The target is the PqqA binding protein, a small bacterial chaperone for the peptide precursor of the cofactor PQQ. Its site combines a helical surface, where acidic side chains border hydrophobic patches, with the edge of a strand. The binder is a nanobody, numbered sequentially along its chain rather than by an antibody scheme. Every structure and binding outcome described here is computed, not measured.

Target sequence: MSLPSLDSVPMLRRGFRFQFEPAQDCHVLLYPEGMVKLNDSAGEILKLVDGRRDVAAIVAALRERFPEVPGIDEDILAFLEVAHAQFWIELQ

Starting nanobody: QLQLVESGGGLVQAGGSLRLSCTASGSTYDMGWFRQGPGKEREFVAFISWEFGATYYADSVKGRFTISRDNAKNTLYLQMNSLKSEDTAVYYCAADVLRFVQDKVWGKGTRVTVSS

The predicted pose of the binder on its target:
Amino acid sequence: MSLPSLDSVPMLRRGFRFQFEPAQDCHVLLYPEGMVKLNDSAGEILKLVDGRRDVAAIVAALRERFPEVPGIDEDILAFLEVAHAQFWIELQ
Amino acid sequence: QLQLVESGGGLVQAGGSLRLSCTASGSTYDMGWFRQGPGKEREFVAFISWEFGATYYADSVKGRFTISRDNAKNTLYLQMNSLKSEDTAVYYCAADVLRFVQDKVWGKGTRVTVSS
């Protein structure tokens, strides 16, 4: 298993929908068999997963929004690795 | 199985302070405090996120309560100042056991009684 490269472009796999769920008061991933309740950081990262911007652009956007967080790029890469391993996303 | 053990509850006079602790037996991610007053539903008090370190507070405790964590000791704290009788409740520690998803384990709780 390889770590996501900064040039890869993440995209939700077919069958998953990302949305804010008012009843759960959090972001969720919906799929035919169920739902994943996401934490705040996963939700913020997935807002930027659009199948068009690469990992470097996602990191840059979140660094701008959270400038006080050291090592935010490592957290983003860790999320993308988990999301890929869980088949939530593809990396192109 | 992850266990969360709260301590620091007790009887305190209104206007006083208490510090609650919650020690985790293993790895945790997001952590928070909830409380349940007599005859009431469990309600959110304070929360600290793992990745971004953001803190969140219920409106009823803002400015009086401070959440913090010590990762070296696997311990979550709640500093409660300017206590009111309305703060009387059992306080529960909660932690997410998986990264990036909400999957909470709960402590047994510690009782706080604020007398007038």

In the starting model, the binder's CDR2 loop supplies Glu51, hydrogen bonded to target Asn39 and Ser41, and Phe52, resting against target Ser41, Glu44, Phe66, Val69 and Ile72. Nearby, binder Tyr56 hydrogen bonds to target Asp40. In CDR3, Arg99 forms a salt bridge with target Asp75, while Phe100, Val101 and Gln102 run along the target strand. Each trial modifies the best nanobody so far, called the reference, and is compared with it.

## Trial 1: positions 30 and 99

With p.Asp30Glu + p.Arg99Lys, computed binding goes down sharply. In the reference, Asp30 of CDR1 grazes target Asn39 and Arg99 pairs with target Asp75; the variant cannot be placed reliably. Both charges are preserved, so side-chain length or shape probably matters at one position or both.

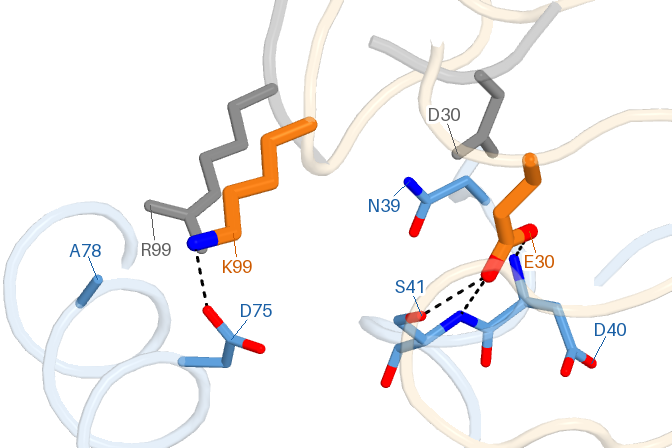
The p.Asp30Glu + p.Arg99Lys substitutions near target Asn39, Asp40 and Asp75, with old side chains gray, new ones orange and target residues blue. Dashes in these pictures mark polar contacts in a single prediction; the description keeps to bonds found in a majority of the models.

## Trial 2: positions 51 and 52

The pair p.Glu51Tyr + p.Phe52Ile ranks far lower, with no dependable pose. Tyrosine replaces the carboxylate that bonds to target Asn39 and Ser41, and isoleucine removes the flat ring beside target Phe66. Either loss could be responsible.

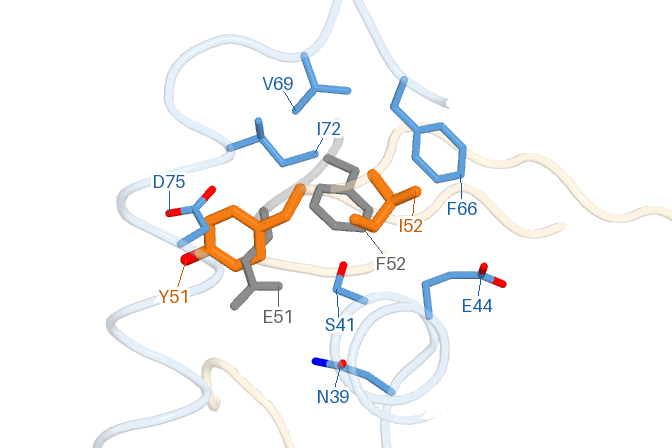
The p.Glu51Tyr + p.Phe52Ile substitutions beside target Asn39, Ser41 and Phe66.

## Trial 3: positions 54 and 101

The combination p.Ala54Lys + p.Val101Tyr scores above the reference and replaces it. Ala54 has no steady contact, whereas Lys54 forms a salt bridge with target Glu44 and lies against target Phe66, although the target's like-charged Arg65 is close. Tyr101 keeps valine's target partners, Val36 and Trp88.

Elsewhere, binder Asp30 settles against target Asn39 and hydrogen bonds to the backbone of target Asp40, a residue that binder Ser49 now touches. Binder Phe52 loses target Val69, and binder Gln102 loses target Leu38. The salt bridge plausibly explains the gain, but neither substitution is tested alone.

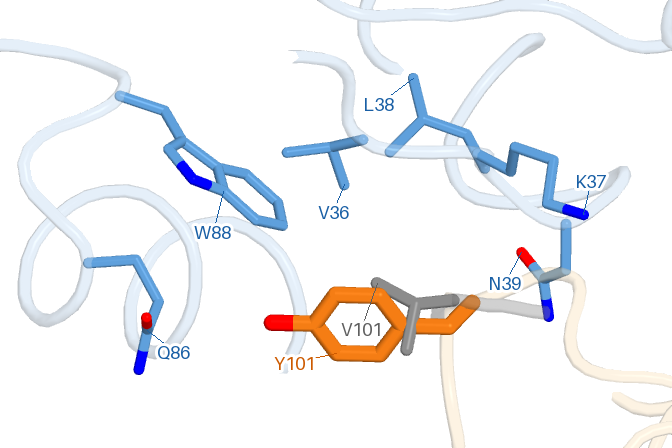
The p.Val101Tyr substitution beside target Val36 and Trp88.

## Trial 4: positions 30 and 52

After p.Asp30Arg + p.Phe52Leu, the modelled interaction gets much weaker and the pose becomes uncertain. Arginine reverses the charge beside the target's Asp40 backbone. Leucine remains hydrophobic but may cover less of the ring's target patch, which now includes Ile45.

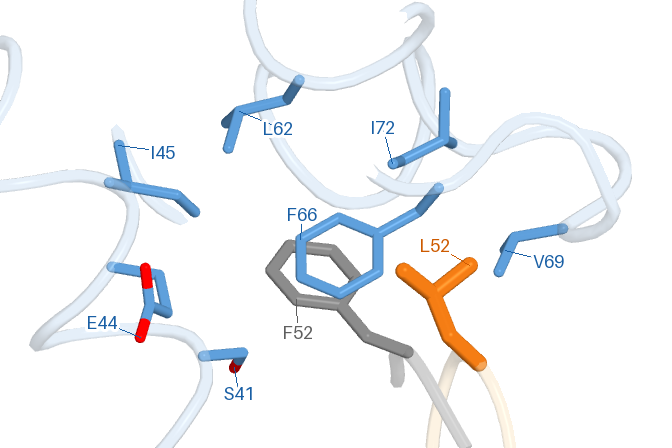
The p.Phe52Leu substitution, overlaid on the reference pose, near target Ile45, Phe66 and Ile72.

## Trial 5: positions 56 and 100

The variant p.Tyr56Lys + p.Phe100His is strongly disfavored by the calculation, which finds no trustworthy placement. Tyr56 had bonded to target Asp40, and Phe100 had nestled against target Ala78, Phe79 and Val82. Polar histidine may suit that nonpolar helix face poorly, though losing the tyrosine could also contribute.

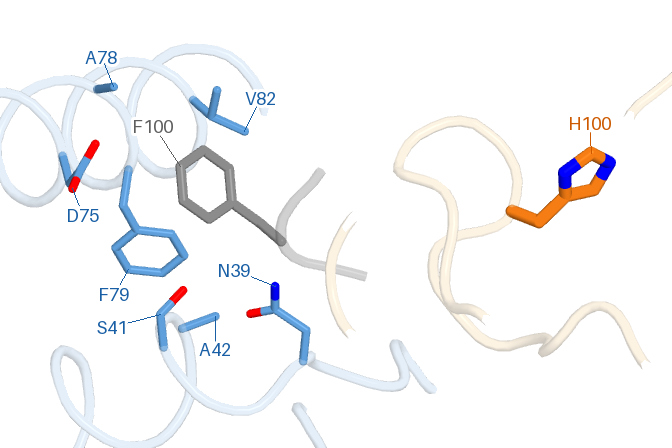
The p.Phe100His substitution, overlaid on the reference pose, near target Ala78, Phe79 and Val82.

## Trial 6: positions 52 and 56

The exchange p.Phe52Tyr + p.Tyr56Phe scores far below the reference and yields no reliable complex. It adds a hydroxyl near the target's nonpolar Ile45 and Ile72 and removes the one bonded to target Asp40. Burying a polar group and losing a hydrogen bond are both plausible costs.

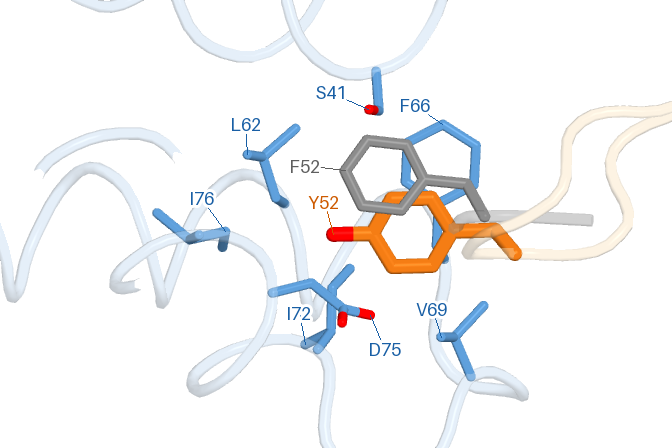
The p.Phe52Tyr substitution, overlaid on the reference pose, near target Leu62, Phe66 and Ile72.

## Trial 7: position 49

With p.Ser49Gly, computed binding goes up, and glycine is carried forward. Serine, near the start of CDR2, presses against target Asp40, which glycine scarcely reaches. Binder Phe47 also loses contact with that aspartate, while binder Phe52 gains target Leu62. Removing the side chain may relieve crowding or let the loop seat its ring better.

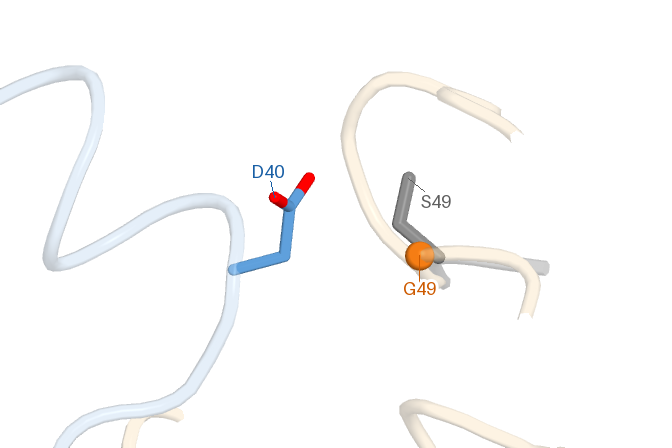
The p.Ser49Gly substitution beside target Asp40.

## Trial 8: positions 52 and 101

The pair p.Phe52Asp + p.Tyr101Asn ranks much lower, leaving the pose unresolved. Small polar groups replace the rings that cover the target's Phe66 patch and its Val36 and Trp88. Aspartate may additionally be repelled by target Glu44.

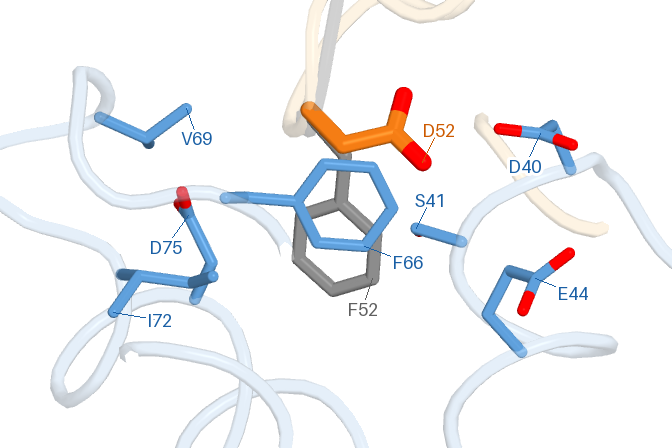
The p.Phe52Asp substitution, overlaid on the reference pose, near target Glu44, Phe66 and Ile72.

## Trial 9: positions 100 and 102

Introducing p.Phe100Met + p.Gln102Tyr greatly weakens the modelled interaction, and no convincing pose remains. In the reference, these residues form backbone hydrogen bonds with target Asn39 and Lys37, respectively. Such bonds need no particular side chain, but a flexible methionine or bulky tyrosine could disturb the packing that aligns them.

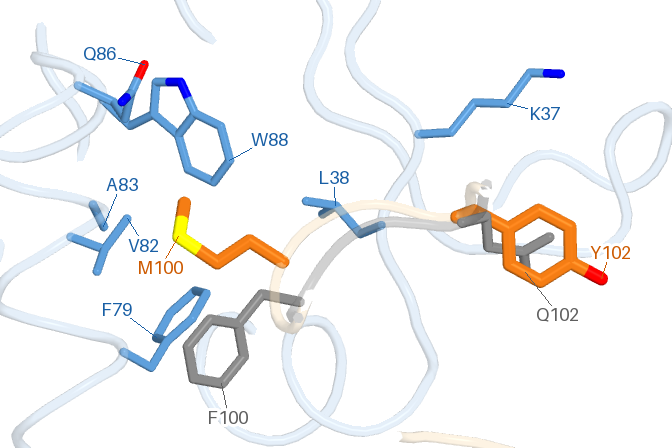
The p.Phe100Met + p.Gln102Tyr substitutions near target Lys37, Phe79 and Val82.

## Trial 10: positions 51 and 101

The variant p.Glu51Phe + p.Tyr101Ile scores below the reference. Phe51 touches target Val69, Gly71, Ile72 and Asp75 but gives up the hydrogen bonds to target Asn39 and Ser41. Ile101 retains target Val36 and Trp88. Binder Phe52 loses target Ile45, while CDR3 gains contacts with target Leu38, Asn39 and Ala42. The added packing seems not to repay the lost polar bonds, although isoleucine may share the cost.

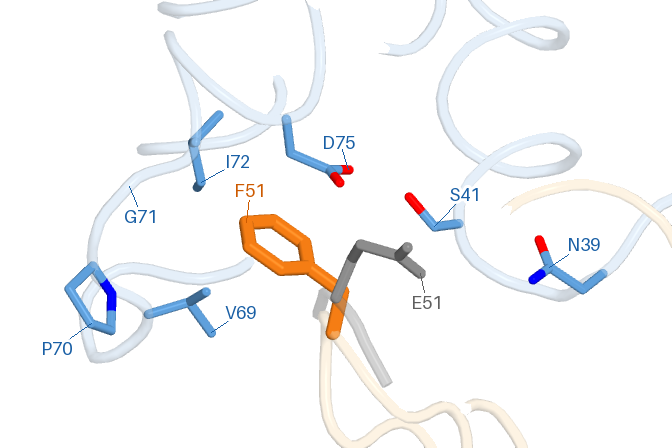
The p.Glu51Phe substitution among target Asn39, Ser41, Val69 and Ile72.

## Trial 11: positions 30 and 100

With p.Asp30Ala + p.Phe100Ile, computed binding falls steeply and the binder's placement is unclear. Alanine cannot reproduce the carboxylate's bond to the target's Asp40 backbone, and branched isoleucine may fit less well than a ring against target Phe79.

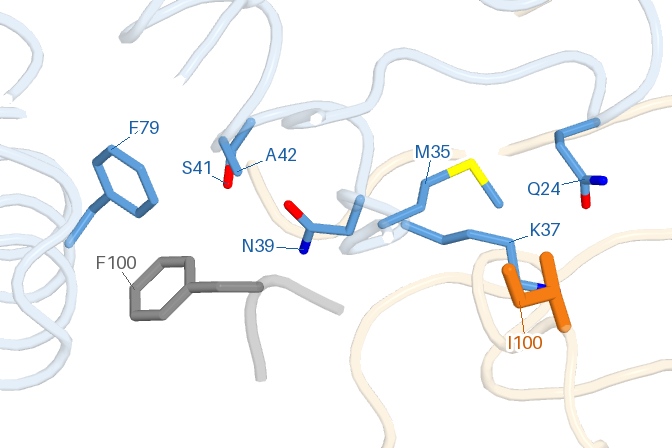
The p.Phe100Ile substitution, overlaid on the reference pose, near target Asn39, Ala42 and Phe79.

## Trial 12: positions 54 and 102

The combination p.Lys54Arg + p.Gln102Arg is favored by the calculation and becomes the reference. Lys54 pairs only with target Glu44, whereas the broader guanidinium group of Arg54 also bridges to target Asp40. It stays near target Phe66 and Arg65 but is no longer close to the target's positive Lys47. Binder Tyr56 stops packing against target Asp40 yet keeps its hydrogen bond.

Arg102 repeats glutamine's contacts with target Cys26 and Lys37, including the backbone bond. The contacts thus point to position 54 without isolating it.

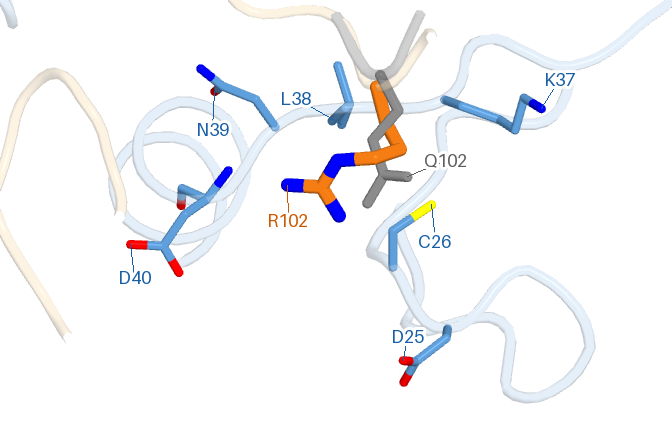
The p.Gln102Arg substitution near target Asp25, Cys26 and Lys37.

## Trial 13: positions 30 and 52

The pair p.Asp30Ala + p.Phe52Met ranks far lower and lacks a credible pose. Alanine again removes the group bonded to the target's Asp40 backbone. Methionine matches the hydrophobicity of target Ile45, Leu62 and Ile72, but may be too flexible to stand in for a ring.

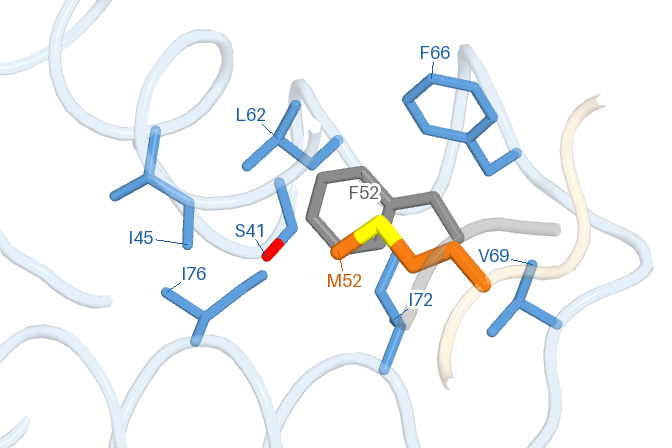
The p.Phe52Met substitution, overlaid on the reference pose, near target Ile45, Leu62 and Ile72.

## Trial 14: positions 52 and 99

After p.Phe52Val + p.Arg99Asn, the modelled interaction gets far weaker, with no settled geometry. Valine shortens the reach toward target Leu62, and neutral asparagine cannot form the salt bridge to target Asp75, so both loops probably lose support.

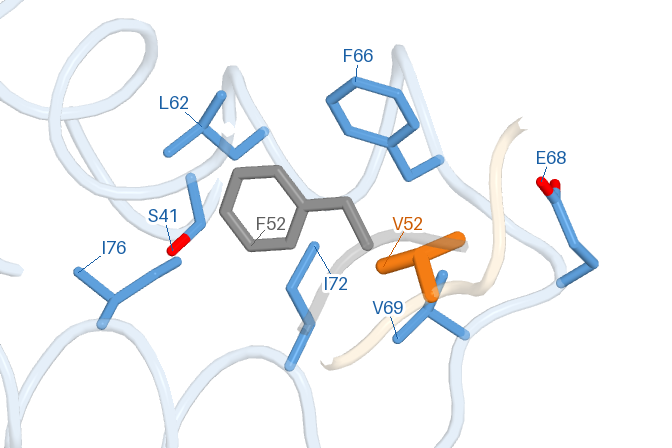
The p.Phe52Val substitution, overlaid on the reference pose, near target Leu62, Phe66 and Ile72.

## Trial 15: positions 52 and 54

The variant p.Phe52Arg + p.Arg54Ala is heavily disfavored by the calculation and cannot be positioned with confidence. In effect, arginine moves from the target's Asp40 and Glu44 pair to a largely nonpolar patch. Net charge is unchanged, suggesting that its location matters.

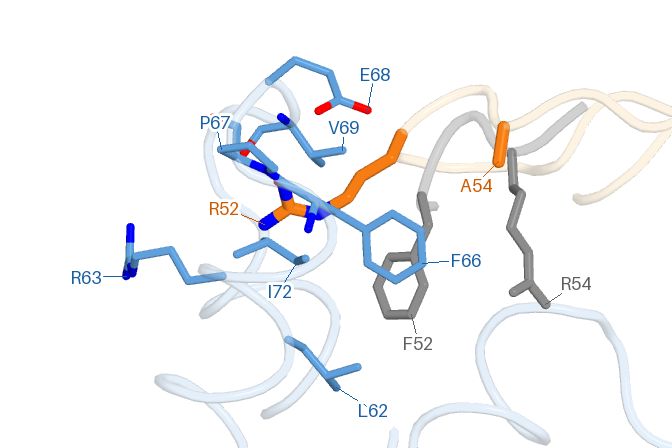
The p.Phe52Arg + p.Arg54Ala substitutions, overlaid on the reference pose, near target Leu62, Phe66 and Val69.

## Trial 16: position 51

With p.Glu51Ser, computed binding goes down. Serine still hydrogen bonds to target Ser41 and touches target Asp75, but the bond to target Asn39 is gone. This single substitution suggests that glutamate's reach to both polar partners is valuable.

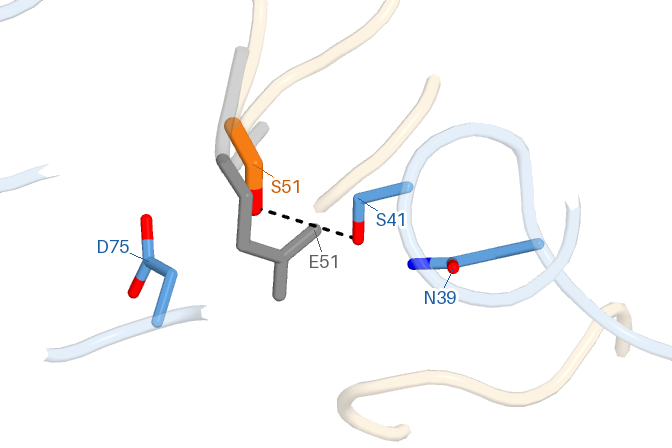
The p.Glu51Ser substitution beside target Asn39, Ser41 and Asp75.

## Trial 17: position 52

On its own, p.Phe52Val scores far below the reference, and no reliable pose emerges. Valine is presumably too small to span target Ile45, Leu62, Phe66 and Ile72. This substitution could account for trial 14 by itself, leaving the importance of binder Arg99 open.

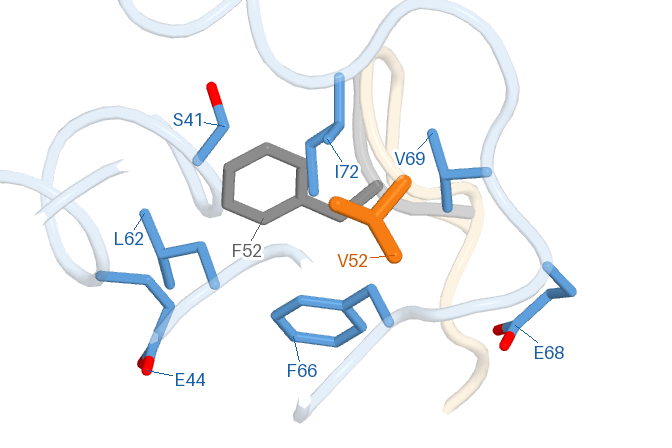
The p.Phe52Val substitution, overlaid on the reference pose, near target Ser41, Glu44 and Phe66.

## Trial 18: positions 52 and 102

The pair p.Phe52Tyr + p.Arg102Gln ranks much lower, with an uncertain pose. Glutamine contacts target Cys26 and Lys37 just as arginine does in earlier references, so suspicion falls mainly on the tyrosine hydroxyl entering the hydrophobic patch.

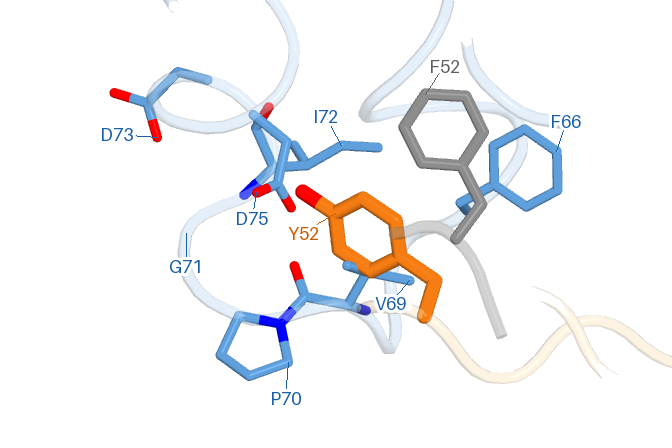
The p.Phe52Tyr substitution, overlaid on the reference pose, near target Phe66, Val69 and Ile72.

## Trial 19: positions 52 and 100

With p.Phe52Lys + p.Phe100Asp, computed binding drops greatly and no dependable complex is found. Charges replace the rings lying against target Phe66 and Phe79, and stripping water from them is probably costly on such nonpolar surfaces.

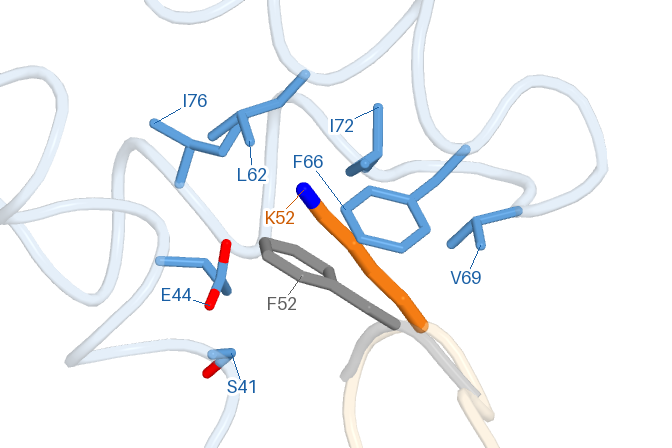
The p.Phe52Lys substitution, overlaid on the reference pose, near target Glu44, Leu62 and Phe66.

## The resulting design

The best design is that of trial 12, which ranks far above the start in predicted binding and differs from it by p.Ser49Gly + p.Ala54Arg + p.Val101Tyr + p.Gln102Arg. Its interface is predicted with confidence, with binder Phe47 again touching target Asp40.

Final nanobody: QLQLVESGGGLVQAGGSLRLSCTASGSTYDMGWFRQGPGKEREFVAFIGWEFGRTYYADSVKGRFTISRDNAKNTLYLQMNSLKSEDTAVYYCAADVLRFYRDKVWGKGTRVTVSS

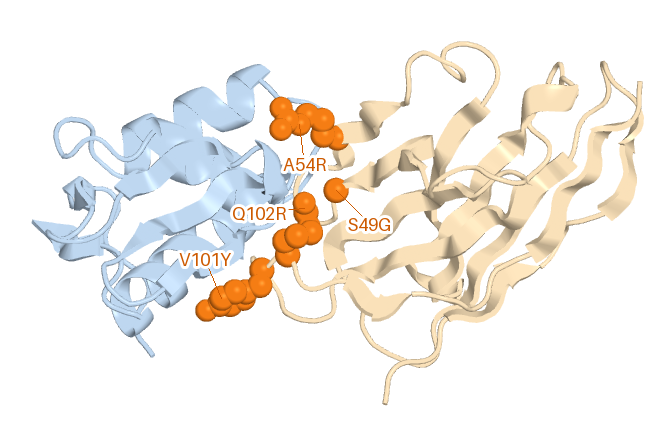
The whole final complex, with the target pale blue, the binder pale orange and side chains that differ from the start as orange spheres.

The predictions favor a binder with aromatic anchors flanked by well-placed polar groups. Phe52 covers the target's Ile45, Leu62, Phe66 and Ile72, and Phe100 its Ala78, Phe79 and Val82. Every variant replacing either ring ranks far lower, although only p.Phe52Val is tested alone. Single substitutions also support glycine over serine at binder position 49 and glutamate over serine at 51.

Paired substitutions, less conclusively, favor Arg54 facing the target's Asp40 and Glu44, Tyr101 against its Val36 and Trp88, and Arg102 along its strand. They also argue for keeping binder Asp30, Tyr56 and Arg99 as polar partners. The calculations advise against shrinking the anchors, adding polarity or charge to them, and trading the hydrogen bonds around target Asn39, Asp40 and Ser41 for nonpolar bulk.